The target is a bacterial NIPSNAP domain-containing protein, possibly a single domain of a longer chain. The site considered here is a mostly helical surface where acidic side chains lie beside a hydrophobic patch.

The target sequence: MLVEQRTYDIDPGIPLPEFLDNYESLGLPAQKRILEGFLGYFTTEFGTQNQVRHFWAFRDLEDRRRRRAELAADPDWQACIKVVRPMIIRWDNTIMYPTGFSPIRELPVAPTEPLTAFSYGQTP

The starting binder, a 116-residue nanobody: QLQLVESGGGLVQAGGSLRLSCTASGSYVGMGWFRQGPGKEREFVAYISGSTGRAYYADSVKGRFTISRDNAKNTLYLQMNSLKSEDTAVYYCAAYSRREGGTRVWGKGTRVTVSS

Structure prediction before any mutation:
């Protein structure tokens, strides 16, 4: 099992809630269906501002390659990218392996609950 | 639970106009229009953000189509102007619901046929 962290720096002129709303509405269902191993989607409190980090589990690099190729061809994902890709000014990815004491260290991972979906759109 | 009801499809001549409507019952994060032409995969047309109300368009319809929302009626509109034969498709209203772990909900679709 491996974990991919993806990091997006969002254009400072874009309200972060707008990026998150668009991503959740347009792309996240396709990602969950095709990648399956959704671990979480986070914003930063300190450090780089207007940044999101999200994490996905895969069996191995070939599983990742296959699933990411399928995602790239998906019409719902393509619709999401047309909207959110212009909002992203820098992106990174990191491939990591869980340690023996990680609570998430083998497949299948538990189905994700959208707990953070309630926190990103908070109102003042 | 979220339900979507579309209307306004029909036959129209090239260069003509048509307005689609979609009424939502229930809570949603954002709404948009997709279409599926004959022998093609479903494609994105237009989207309006639930949080900001900002509109987004596919390149193929930009400048010709306008998406808007009437919050009082909970209704999404797609104004289609300067219609072309390649706009012939079944048009689907879609919305994202956070219920049941988050899912996209689709309407049944409305047919638009553009004759030359």
């Amino acid at each position: 099992m491996l974990v991919e962290q993806r990091t997006y720096d969002i254009d400072p002129g874009i309200p972060l809630p707008e990026f998150l709303d668009n991503y959740e509405s347009l792309g996240l269902p396709a990602q969950k269906r095709i990648l399956e191993g959704f671990l979480g989607y986070f914003t930063t409190e300190f450090g780089t501002q207007n940044q999101v980090r999200h994490f996905w589990a895969f069996r191995d690099l070939e599983d990742r390659r296959r699933r990411r190729a399928e995602l790239a061809a998906d019409p719902d994902w393509q619709a999401c990218i047309k909207v959110v890709r212009p909002m992203i000014i820098r992106w990174d990815n990191t491939i990591m392996y869980p340690t023996g004491f990680s609570p998430i260290r083998e497949l299948p991972v538990a189905p994700t609950e959208p707990l953070t979906a309630f926190s990103y759109g908070q109102t003042p | 639970q979220l339900q979507l009801v579309e209307s306004g499809g029909g036959l129209v001549q090239a260069g003509g106009s048509l307005r689609l409507s979609c009424t939502a019952s229930g809570s949603y994060v954002g709404m948009g229009w997709f279409r599926q032409g004959p022998g093609k995969e479903r494609e994105f047309v237009a989207y309006i953000s639930g949080s900001t109300g900002r509109a987004y368009y596919a390149d193929s319809v930009k400048g010709r189509f306008t998406i808007s929302r009437d919050n009082a009626k909970n209704t999404l509109y797609l104004q289609m102007n300067s219609l072309k034969s390649e706009d012939t498709a079944v048009y689907y209203c879609a919305a994202y619901s956070r219920r049941e772990g988050g899912t996209r909900v689709w309407g049944k679709g409305t047919r638009v046929t553009v004759s030359s």

Every structure and outcome below was computed by a prediction model, and none was measured. Residues are numbered sequentially along each chain, without an antibody numbering scheme.

In the starting model, the binder's CDR2 loop faced target residues E18, D21 and N22, with Y47 and Y56 at its flanks reaching the target's hydrophobic L26, V83 and M87. The CDR3 loop met the target's E24, K32 and D76. This design was the first running best.

The first candidate combined G50S and S51Q, which left predicted binding on par with the running best. Binder position 50 only grazed target D21, whether as glycine or serine. At position 51, glutamine gave up serine's hydrogen bonds to D21 and rested against the target's P17 and D21 instead, apparently an even trade. Neither substitution was kept.

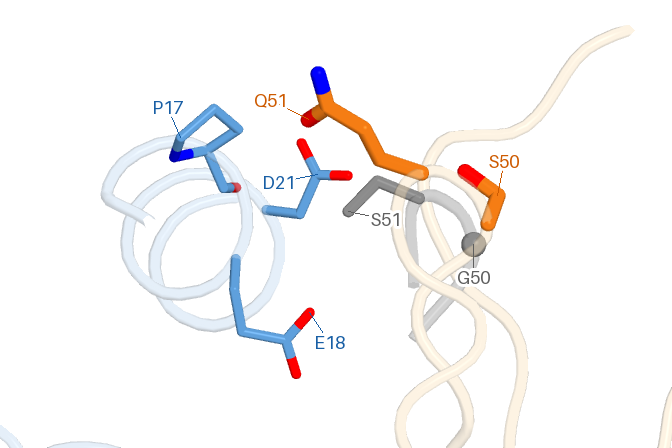
G50S and S51Q near target P17, E18 and D21, with old side chains in gray, new ones in orange and target residues in blue. Throughout, dashed lines are the polar contacts of just the one model drawn; a bond that most other predictions lack is treated as absent in the text.

The Y56V, G101R and R104E variant was predicted to bind far worse, and could not be placed reliably. Binder Y56 had hydrogen-bonded to target E18 and N22 while covering V83 and M87, a span too long for valine. R104E put a negative charge where arginine had paired with target D76, and G101R brought a positive one near target K32. Any of these could have hurt.

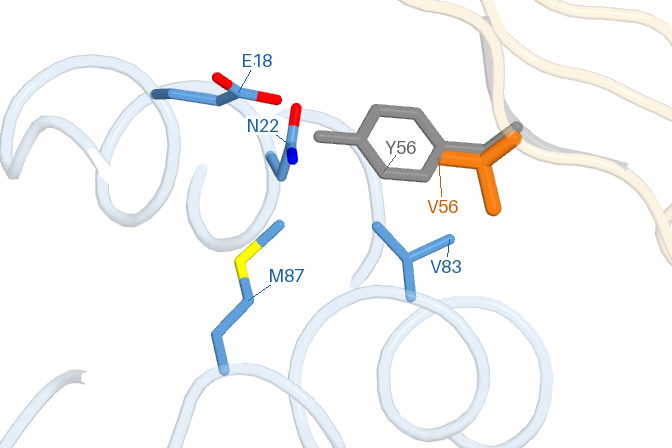
Y56V with target E18, N22, V83 and M87.

Introducing Y56R, R98L and R104W gave much looser predicted binding, with no dependable pose. The binder's R98 and R104 had formed salt bridges with target E24 and D76, respectively, which leucine and tryptophan cannot do. Meanwhile, a charged side chain replaced the ring lying on the target's V83 and M87.

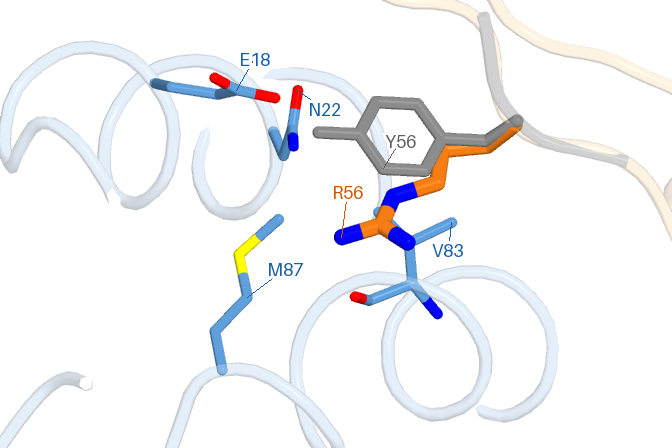
Y56R with target E18, N22, V83 and M87.

With G50A, R54K and Y56F, modelled binding deteriorated sharply. These substitutions look conservative, yet no convincing complex emerged. Binder R54 had leaned on target E18, and Y56 had hydrogen-bonded to target E18 and N22. Changing the arginine while removing the tyrosine's hydroxyl may have loosened that corner, though the effects could not be separated.

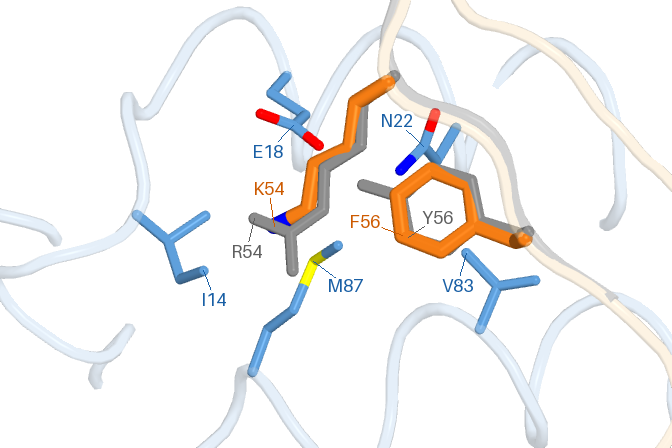
R54K and Y56F with target I14, E18, N22, V83 and M87.

The sequence containing S51R, E100S and G101D was predicted to bind more tightly and became the running best. Where serine had hydrogen-bonded to target D21, R51 formed a salt bridge and laid its long side chain against target P17 and E18. In CDR3, E100 had lacked a lasting contact, whereas S100 brushed the target's E24, L28, P29 and K32. D101 lost glycine's backbone hydrogen bond to that lysine.

The binder also shifted. Its F34, F44 and Y47 gained packing on target A79, K82 and V83, respectively, while Y47 and Y56 eased away from target N22. A positive charge suits this acidic stretch, but the gain belonged to the three substitutions together.

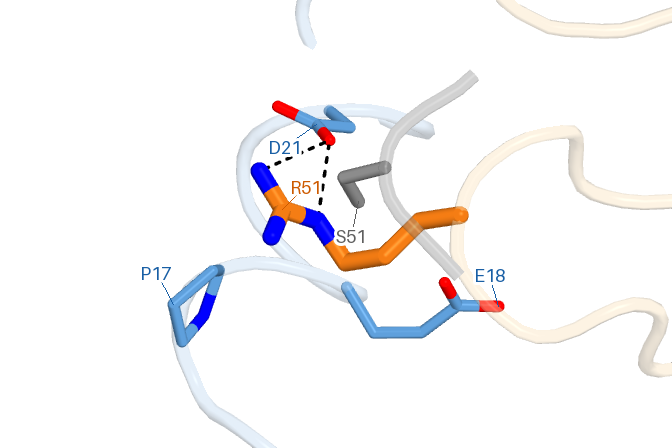
S51R with target P17, E18 and D21.

Adding S49T, A55T and T103P left the binder about level with the new running best in predicted binding. T49 preserved serine's hydrogen bond to target E18 and, with its extra methyl group, also packed against it. Binder positions 55 and 103 had no consistent contact before or after. Binder V29 and T52 gained packing, but Y56 lost its hydrogen bond to target E18, perhaps cancelling the benefit. The set was not adopted.

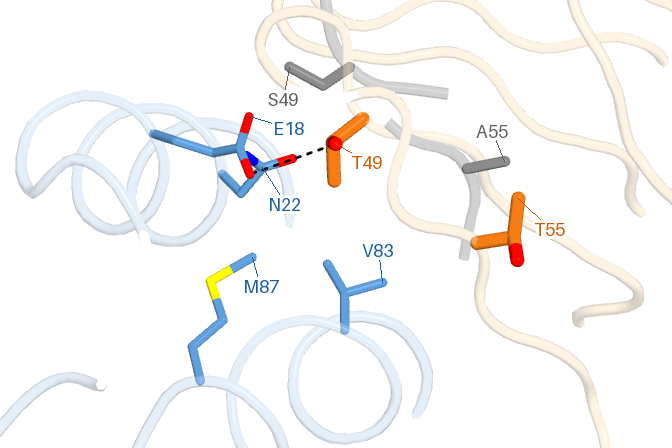
S49T and A55T with target E18, N22, V83 and M87.

The variant with just S49T and A55T was also predicted to bind about as well as the running best. Again T49 added packing on target E18 while binder Y56 lost its hydrogen bond there. The proline at position 103 had evidently mattered little, and the running best stayed unchanged.

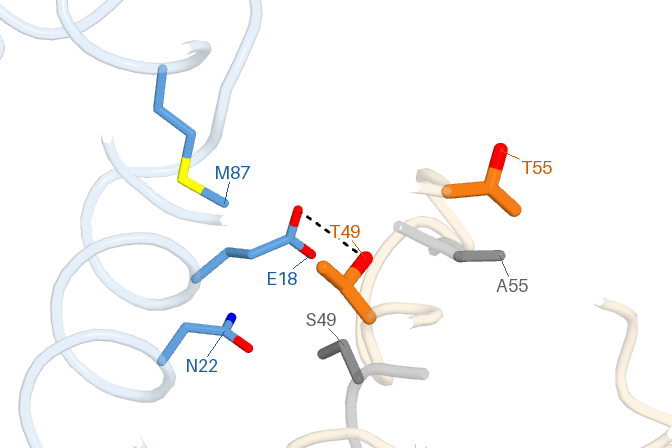
S49T and A55T with target E18, N22 and M87.

When Y47K, R99K and G102P were introduced, computed binding became far looser and the binder's placement uncertain. Y47 had hydrogen-bonded to target S25 and nestled against L26 and V83, a hydrophobic surface probably ill suited to lysine. Binder R99 and G102 had only skimmed the target, although proline could also have distorted CDR3.

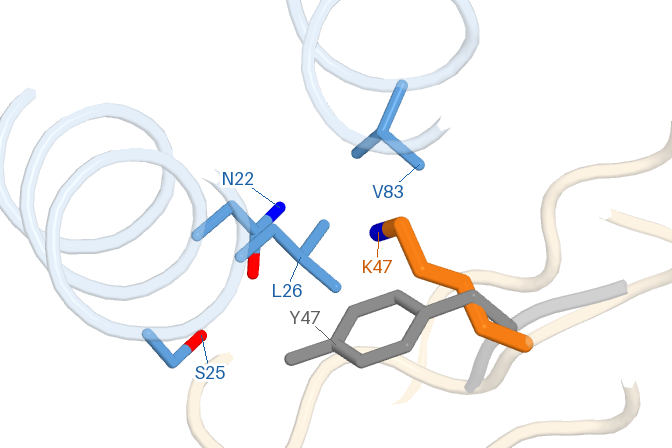
Y47K with target N22, S25, L26 and V83.

With G50A, A55T and Y56F, predicted binding improved, and all three were carried forward. F56 lost the hydrogen bond to target E18 but kept its ring on V83 and M87. Binder positions 50 and 55 still made no persistent contact, while V29, in CDR1, gained packing against target D21, N22 and S25.

G50A and Y56F had fared badly earlier alongside R54K. The difference could lie in keeping R54, adding T55 or starting from the shifted pose. In this setting, at least, the hydroxyl at position 56 was dispensable.

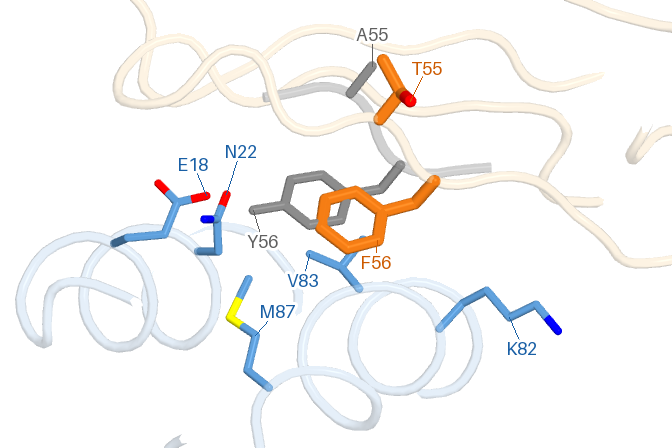
Y56F and A55T with target E18, N22, K82, V83 and M87.

The sequence carrying S49G, R51H and R99D bound far more loosely in the prediction, without a clear pose. Glycine removed the hydroxyl available to target E18, and mostly neutral histidine was a poor replacement for the arginine paired with target D21. Binder R99 had by now formed a salt bridge with target E24, so aspartate there probably turned attraction into repulsion.

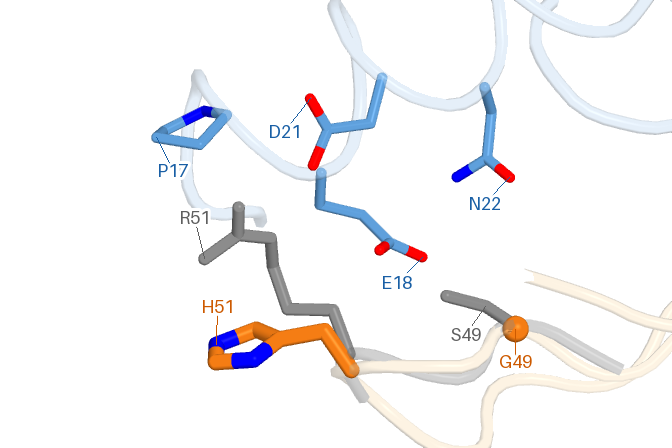
S49G and R51H with target P17, E18, D21 and N22.

F56M, Y96W and R104L made the binder far inferior to the running best in predicted binding. No trustworthy arrangement was found, so the old contacts offered the only clues. Flexible methionine replaced the ring on target V83 and M87, bulkier tryptophan replaced the tyrosine against target S25 and L26, and leucine could not pair with target D76.

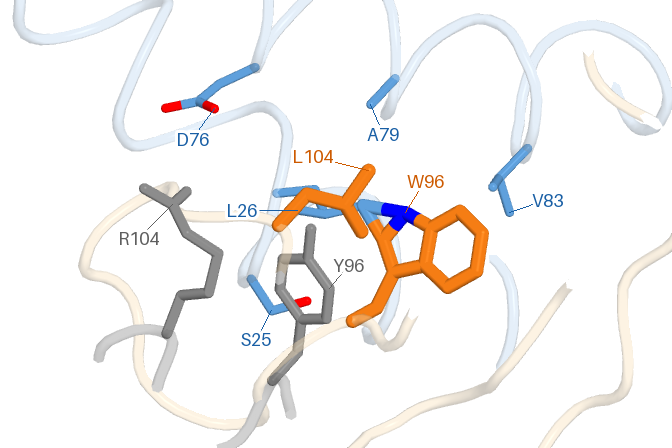
Y96W and R104L with target S25, L26, D76, A79 and V83.

The V29T, Y47N and R104P variant was expected to bind much worse and had no well-defined position. Binder V29 had lain against target D21, N22 and S25, and threonine made it more polar. Asparagine can hydrogen-bond, as Y47 did to target N22, but lacks the ring that reached L26 and V83. Proline removed the charge facing target D76.

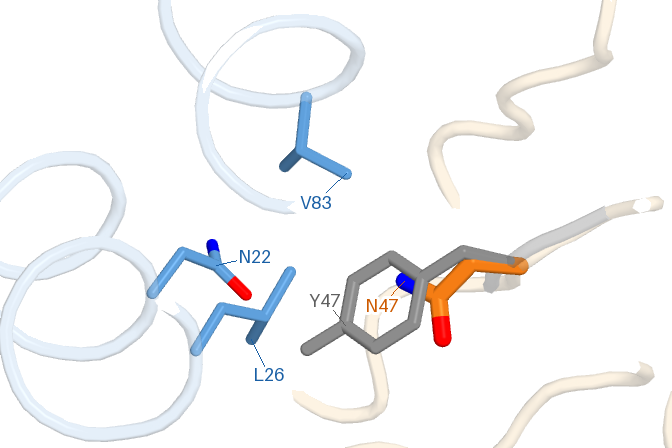
Y47N with target N22, L26 and V83.

Introducing S49T and R99S produced tighter predicted binding and a new running best. T49 again added packing to the hydrogen bond with target E18. S99 surrendered arginine's salt bridge to target E24 and made only glancing contact with E24, S25 and P29. Elsewhere, binder R51, R54 and F56 gained packing on target P15, I14 and P86, respectively.

S49T had appeared in neutral combinations before, so the smaller residue at 99 or the intervening substitutions may have helped CDR2 settle against the target.

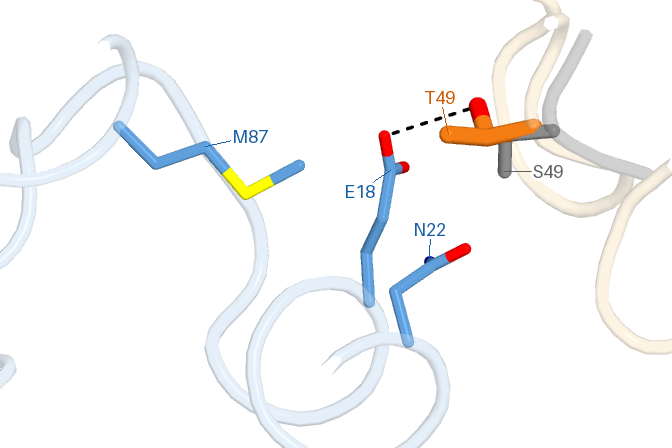
S49T with target E18, N22 and M87.

With Y47T, D101M and R104N, computed binding fell steeply and the model could not settle on a complex. Threonine was probably too short to replace Y47 against target N22, L26 and V83. The other substitutions removed the charges behind salt bridges from binder R104 to target D76 and from binder D101, which had by now found a partner, to target K32.

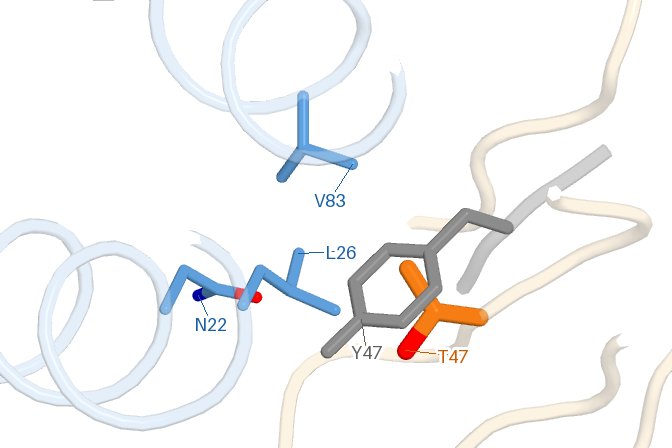
Y47T with target N22, L26 and V83.

The sequence containing T49S, R51S and S99R was predicted to bind far more loosely, with no reliable placement. It undid the latest gain and also removed the arginine that paired with target D21 and lay along P15 and E18. All three restored residues had been present at the start, which suggests that the remodelled interface had come to depend on different contacts.

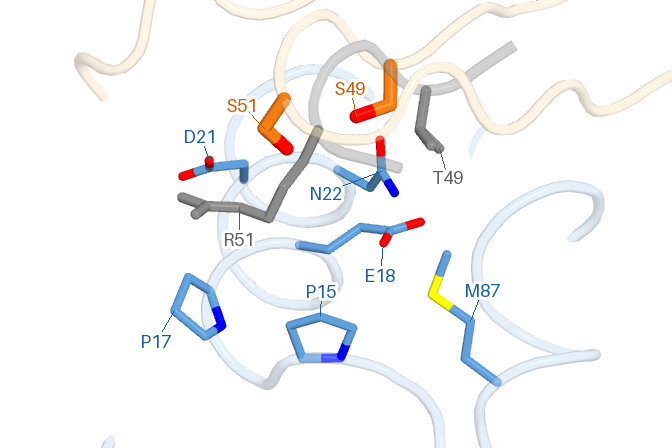
T49S and R51S with target P15, P17, E18, D21 and N22.

Y47S and S99L left predicted binding far below that of the running best. The binder adopted a different pose in which neither new residue held a contact. Y47 had been seated against target N22, L26 and V83, while S99 had been peripheral. Losing the ring is therefore the likelier cause, although leucine may have contributed.

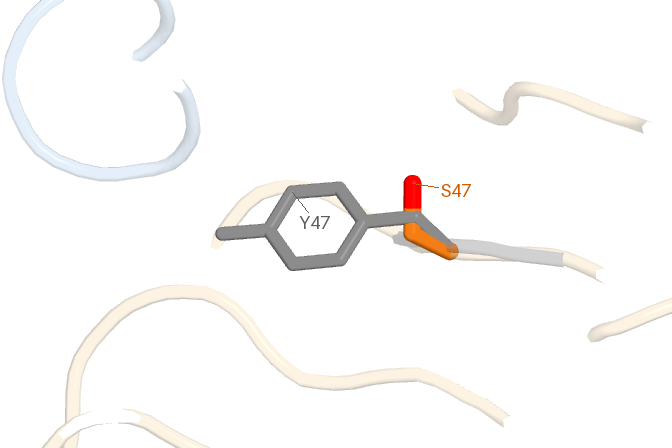
A close-up of the binder's Y47S substitution.

The T49N, R51Y and D101M variant bound much worse in the model, which gave it no secure orientation. Tyrosine and methionine could not maintain the salt bridges to target D21 and K32. Asparagine remained polar but may have fitted target E18 less neatly than the compact threonine.

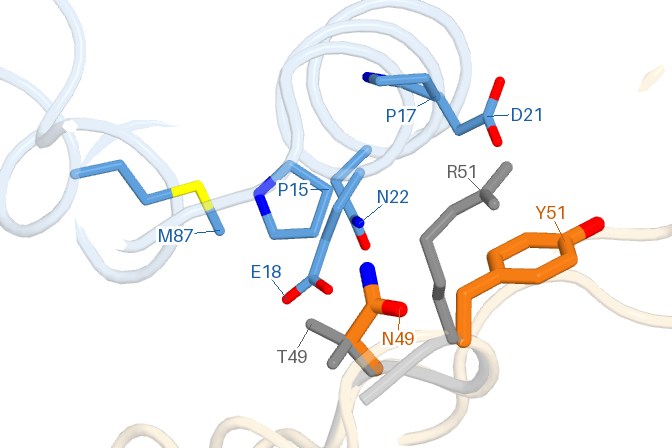
T49N and R51Y with target P15, P17, E18, D21 and N22.

Bringing in T49S, R51S and S100E led to far looser predicted binding and an unresolved pose. The serines removed threonine's methyl group beside target E18 and arginine's charge beside target D21. Binder S100 had rested on target E24, where a glutamate would probably be repelled.

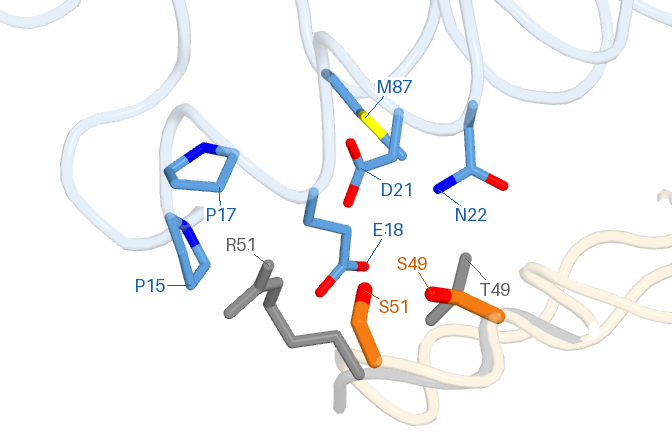
T49S and R51S beside target P15, E18, D21, N22 and M87.

With R98H, S100P and R104F, expected binding deteriorated greatly, and the binder could not be positioned with confidence. R98, now paired with target D21, and R104, paired with target D76, both gave way to rings with little or no charge. Proline may also have reshaped CDR3 beside target E24.

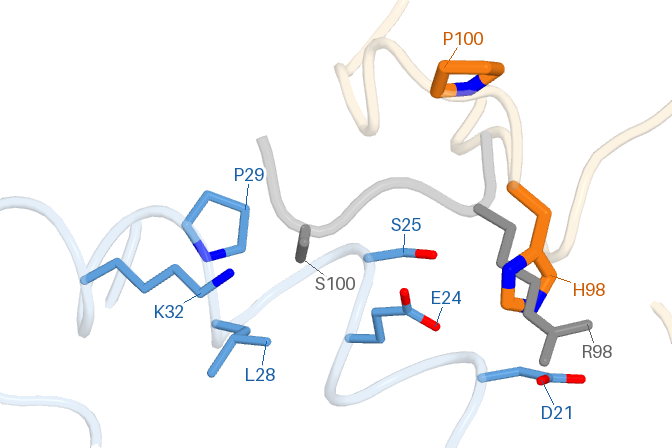
R98H and S100P with target D21, E24, S25, L28, P29 and K32.

The best design overall was the candidate that added S49T and R99S to the earlier G50A, S51R, A55T, Y56F, E100S and G101D. It was predicted to bind far better than the starting nanobody, with moderate confidence in its modelled interface.

Its sequence: QLQLVESGGGLVQAGGSLRLSCTASGSYVGMGWFRQGPGKEREFVAYITARTGRTFYADSVKGRFTISRDNAKNTLYLQMNSLKSEDTAVYYCAAYSRSSDGTRVWGKGTRVTVSS

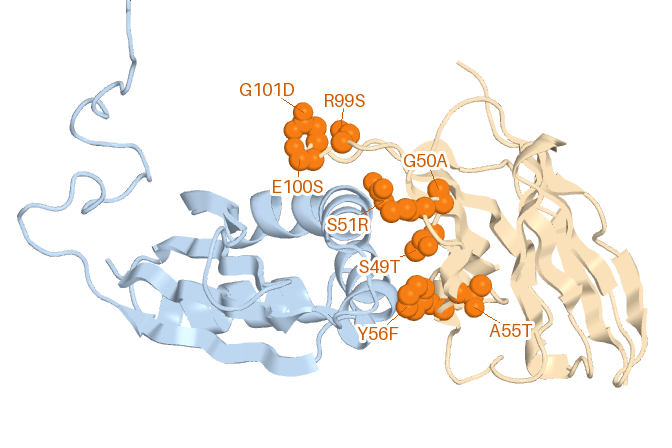
The whole final complex, with the target in pale blue, the binder in pale orange and side chains that differ from the start as orange spheres.

Against this target, the predictions favor aromatic rings on the hydrophobic patch. Binder Y47 covered target L26 and V83 while hydrogen-bonding to N22, and binder F56 covered target V83, P86 and M87. The binder's F34 and F44 sat on target A79, and its Y96 on target S25 and L26.

Around those rings, they favor complementary charges: arginines at binder positions 51 and 98 for target D21, arginine at 104 for target D76, and aspartate at 101 for target K32. Small polar residues completed the preferred design, with threonine at 49 against target E18 and serines at 99 and 100 near target E24.

The predictions argue against replacing Y47 or R104, giving up the ring at 56, removing R51 once the interface has formed around it, or pointing acidic side chains at the target's E24 or D76. Those substitutions all came in combinations, so each warning is an inference from how whole candidates fared.